Biochemist: The target is a DUF5666 domain-containing protein: MRRAAPVLLLLAPLLGGCARTTDTFRPRIVVTSPDGGGVSQSRSFTVQGYVLDDQGVTQVTVDGKAIPIKPGSYKIANFAFQAQIEGARGQYTIGARDKAGNKSTLVLPVAVDSTPPAVKVTRFERSGNVIRVTGVATDNSRVTQVIVDGNRLNITPGTRVDFYAETTGSYADLQVVDGAGNVTKLRARQ

The starting minibinder is: DLLKEKLKAAKEILDILKKNGEDTKTMFAMYNQLKNQYNALKKGEPVYYYGEDGKKEKMTMKRLFREVNVLISFAMEFLTPEDAAKFEDIAKAS

Structural biologist: All structures and binding effects here are computed, not measured, and may be mistaken.

Biochemist: What does Y50→S do in the binder's first strand?

Structural biologist: It scores far above the start and becomes the working design. Like tyrosine, serine lies against target L106, but it also hydrogen-bonds to the backbone of target T105. Its shorter side chain probably brings a hydroxyl within reach of that strand.

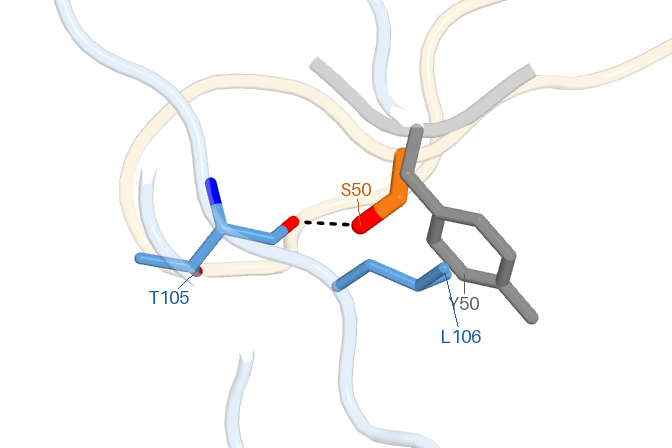
Y50→S beside target T105 and L106, with the old side chain gray, the new one orange and target residues blue. These views use one predicted model apiece and draw its polar contacts as dashes; some don't hold up in repeat predictions, and the text doesn't count them.

Biochemist: And T26→N, in the second helix?

Structural biologist: It underperforms the working design in silico. Asparagine keeps the hydrogen bond to target N78 but loses threonine's packing against target Y50 and N78, suggesting that the branched, partly nonpolar shape matters.

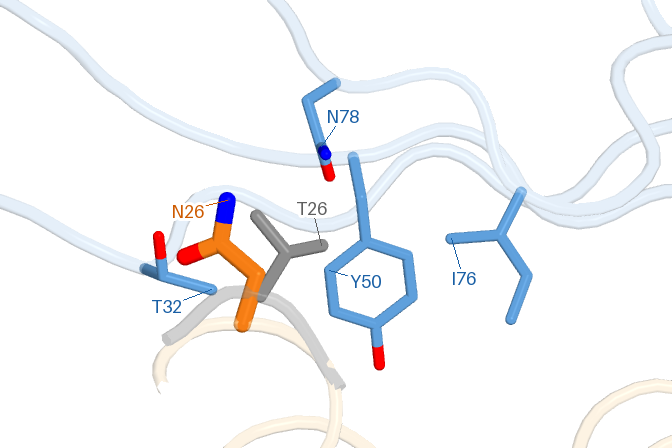
T26→N with target T32, Y50, I76 and N78.

Biochemist: What about reversing a charge in the third helix with R66→E?

Structural biologist: The prediction hardly moves, so arginine stays. Both side chains rest against target F25, and arginine's salt bridge to target D54 appears dispensable.

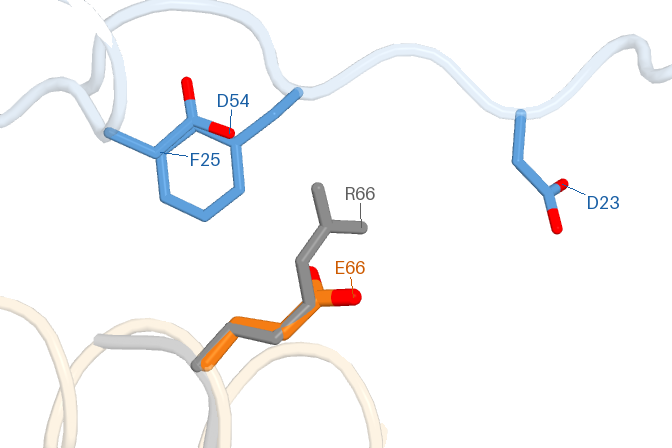
R66→E with target D23, F25 and D54.

Biochemist: How does G51→T fare in the first strand?

Structural biologist: It is computed to be unfavorable. The backbone hydrogen bond with target T105 survives, threonine adds contact with target R26, and binder D53 gains a backbone bond to T105. However, binder S50 loses its bond there, perhaps because the added bulk shifts the strand.

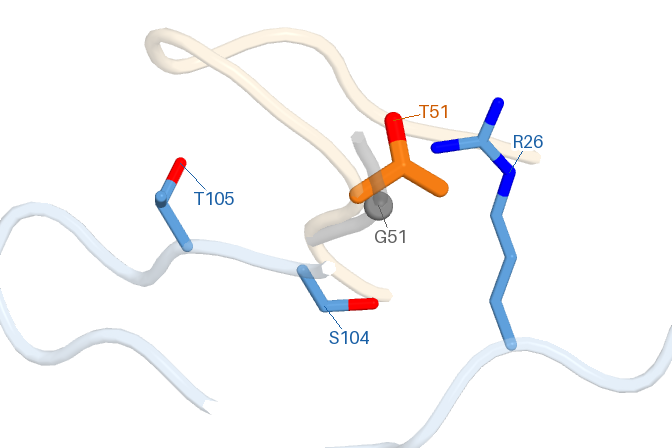
G51→T with target R26, S104 and T105.

Biochemist: And E67→D, in the third helix?

Structural biologist: That gives a far poorer predicted binder. Glutamate lies against target F25, R28 and L52 and forms a salt bridge with R28. With aspartate, the complex cannot be modelled reliably. The same charge on a shorter arm may simply fail to reach.

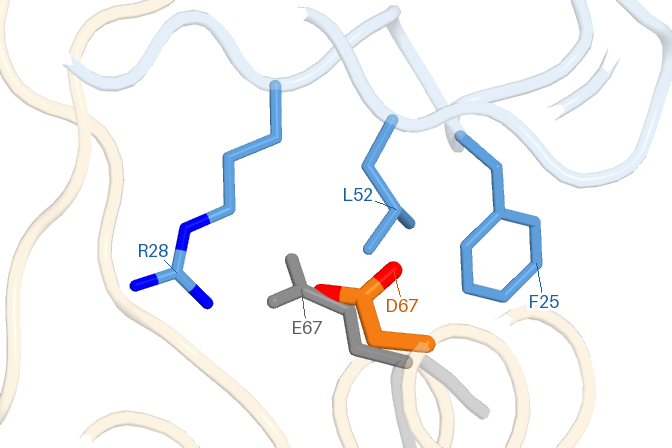
E67→D with target F25, R28 and L52.

Biochemist: What happens with M30→W in the second helix?

Structural biologist: It scores far below the working design. Tryptophan touches target Y50, L52 and I76, as methionine does, but hydrogen bonds from binder T26 to target N78 and binder Q33 to target Y50 disappear. The bulky ring plausibly pushes the surfaces apart.

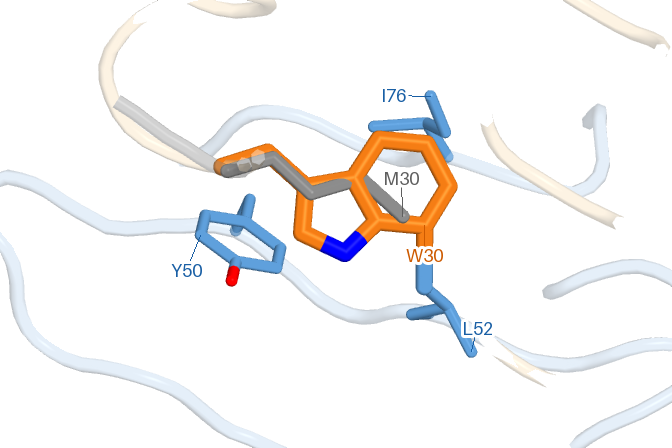
M30→W with target Y50, L52 and I76, the old binder overlaid on the new pose.

Biochemist: How about E52→Y in the first strand?

Structural biologist: This substitution is expected to reduce affinity. Tyrosine still meets target R26 but cannot replace glutamate's salt bridge to it. Binder S50 also loses its hold on target T105 and L106, and binder Q33 leaves target V30. New hydrogen bonds to target S73 and K75 apparently do not compensate.

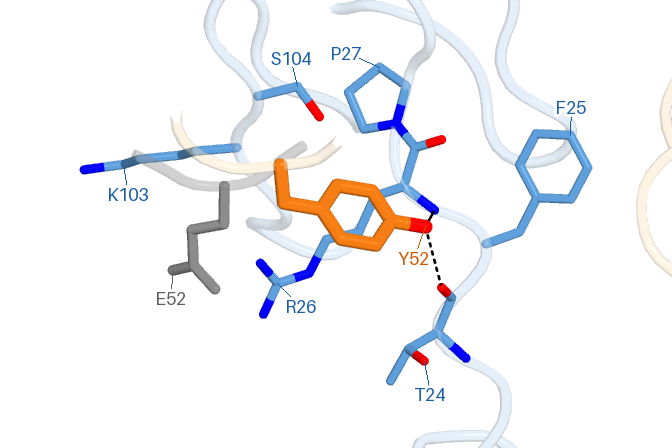
E52→Y with nearby target residues, including R26 and K103.

Biochemist: And G54→R, in the second strand?

Structural biologist: It underperforms in silico. Arginine reaches target V107, but glycine's backbone hydrogen bond to target T105 goes, as does the bond from binder S50. Despite added contacts with target K103 and D23 elsewhere, disturbing the strand pairing seems to cost more.

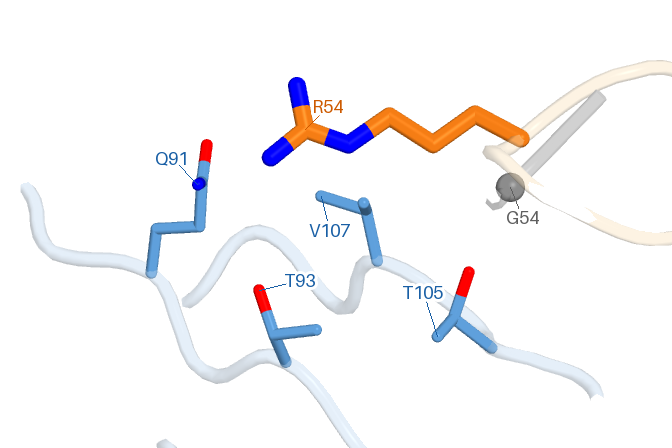
G54→R with target Q91, T93, T105 and V107.

Biochemist: What comes of the V70→Y trial in the third helix?

Structural biologist: It is computed to be strongly unfavorable. Valine nestles among target L52, D54 and K75, whereas the tyrosine variant has no dependable placement on the target. The ring is probably too large for that space.

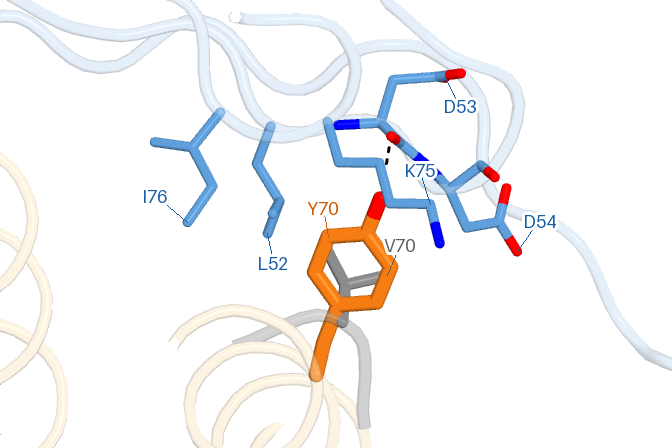
V70→Y with target L52, D53, D54, K75 and I76.

Biochemist: What does M30→A do in the second helix?

Structural biologist: It outperforms the working design in silico and is carried forward alongside S50. Alanine touches only target Y50, giving up L52 and I76. Elsewhere, binder Q37 bonds to target R28, binder V70 reaches target D53, and binder S73 bonds to target K75, while some other contacts with target R26 and R28 lapse. Together with the tryptophan result, this suggests that a small residue lets the helices settle better.

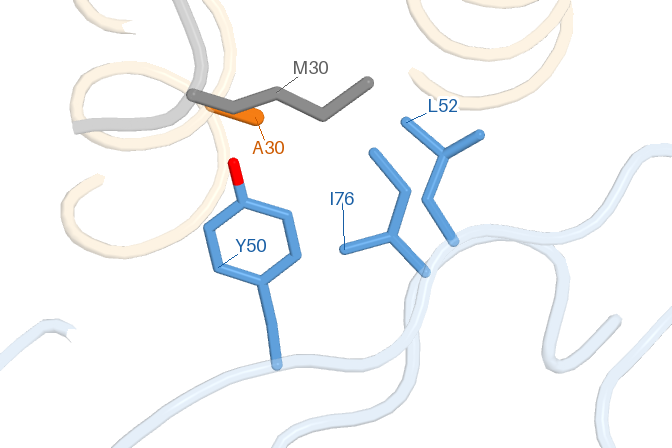
M30→A with target Y50, L52 and I76.

Biochemist: And L34→Q, a turn along that helix?

Structural biologist: It scores level with the new working design, so leucine remains. Leucine has no consistent target contact and glutamine only grazes target L52, so little seems to be at stake.

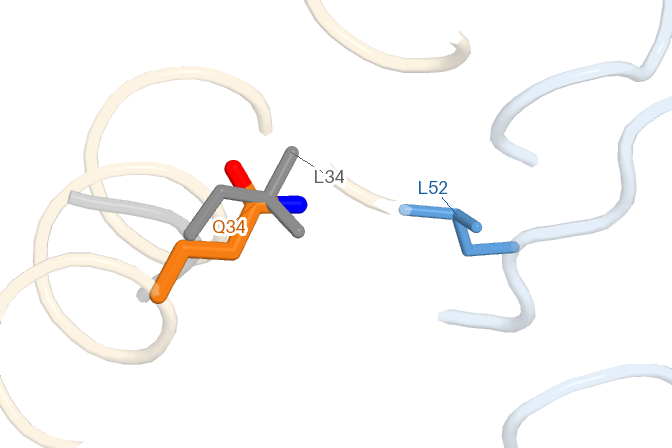
L34→Q with target L52.

Biochemist: What about its neighbor, Q33→L?

Structural biologist: Predicted affinity is essentially unchanged, and glutamine is kept. Leucine preserves the contact with target V30 but gives up the hydrogen bond to target Y50, which therefore looks optional.

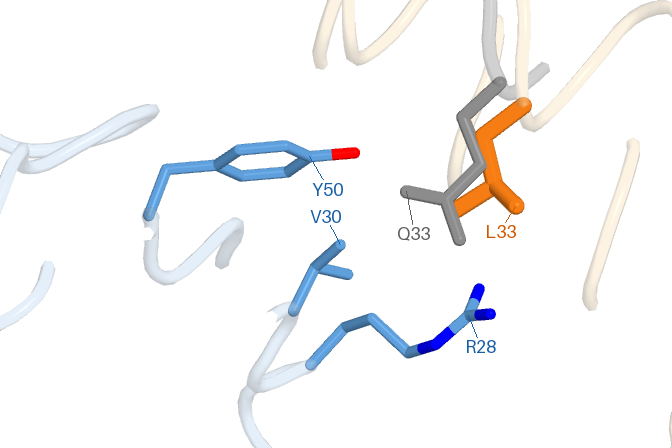
Q33→L with target R28, V30 and Y50.

Biochemist: How does Q37→E fare in the same helix?

Structural biologist: It is computed to be neutral and is not adopted. The hydrogen bond to target R28 becomes a salt bridge, but binder E67 loses its packing against that arginine, and binder Q33 its bond to target Y50. The gain and losses may cancel.

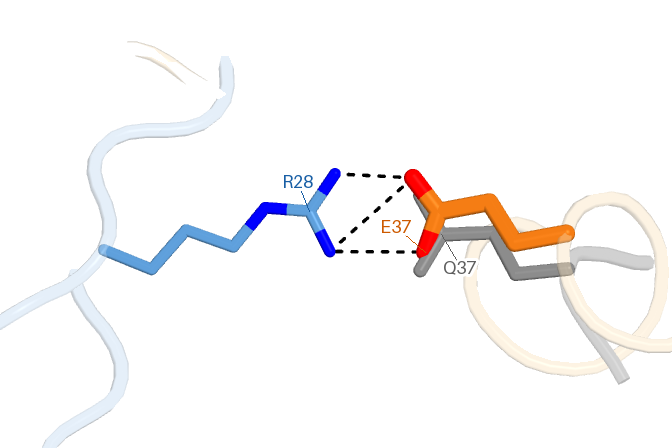
Q37→E with target R28.

Biochemist: And D53→N, in the loop between the binder's strands?

Structural biologist: The two score alike, so aspartate stays. Either residue merely brushes target T105, and a new salt bridge between binder R66 and target D23 brings no evident benefit.

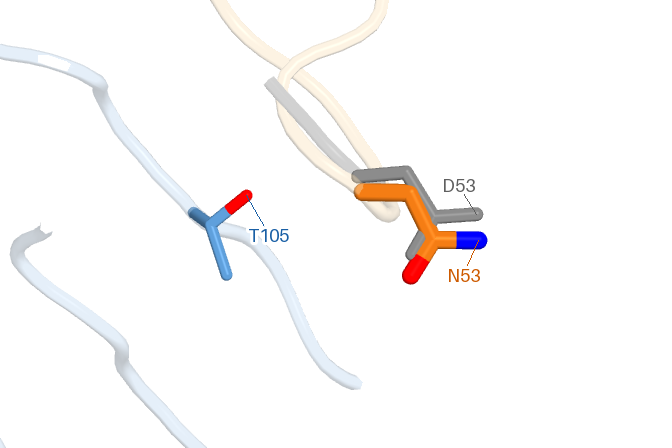
D53→N with target T105.

Biochemist: What does T80→S do, in the loop after the third helix?

Structural biologist: It makes no appreciable difference in silico, and threonine is retained. Neither side chain steadily engages the target. Binder R66 again pairs with target D23, a change that contacts at this position do not explain.

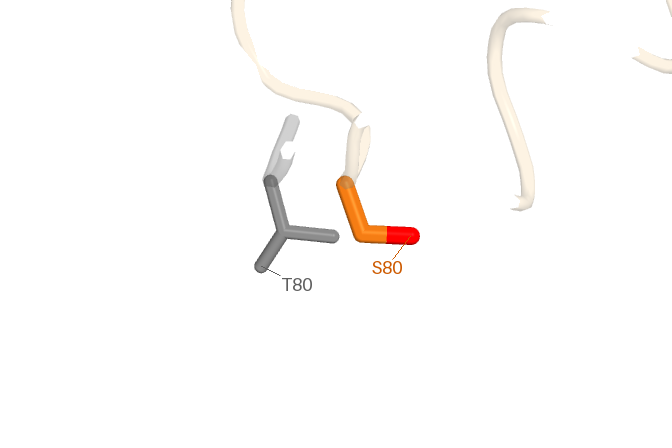
T80→S, with no target residue near enough to draw.

Biochemist: Which design comes out best overall?

Structural biologist: The one carrying Y50→S + M30→A, a far better predicted binder than the start, with a confidently modelled interface: DLLKEKLKAAKEILDILKKNGEDTKTMFAAYNQLKNQYNALKKGEPVYYSGEDGKKEKMTMKRLFREVNVLISFAMEFLTPEDAAKFEDIAKAS

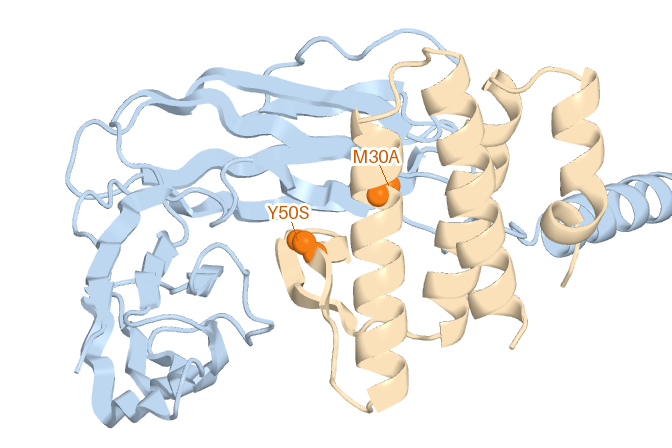
The final complex, with the target pale blue, the binder pale orange and the side chains from Y50→S + M30→A as orange spheres.

Biochemist: So what does this target want from a binder?

Structural biologist: The predictions favor close pairing with the target strand at T105, using serine at binder position 50 and glycines at 51 and 54. They favor glutamates at binder 52 and 67, facing target R26 and R28. On the binder's helices, they prefer compact side chains: threonine at 26 against target Y50 and N78, alanine at 30 against target Y50, and valine at 70 against target L52. Binder R63 and F74 also contact the target, at F25 and I76 respectively, but no trial tests them.

Binder positions 33, 34, 37, 53, 66 and 80 each tolerate the one substitution tried. What the predictions disfavor is added bulk at 30, 51, 54 or 70, asparagine at 26, tyrosine at 50 or 52, and a shorter acid at 67.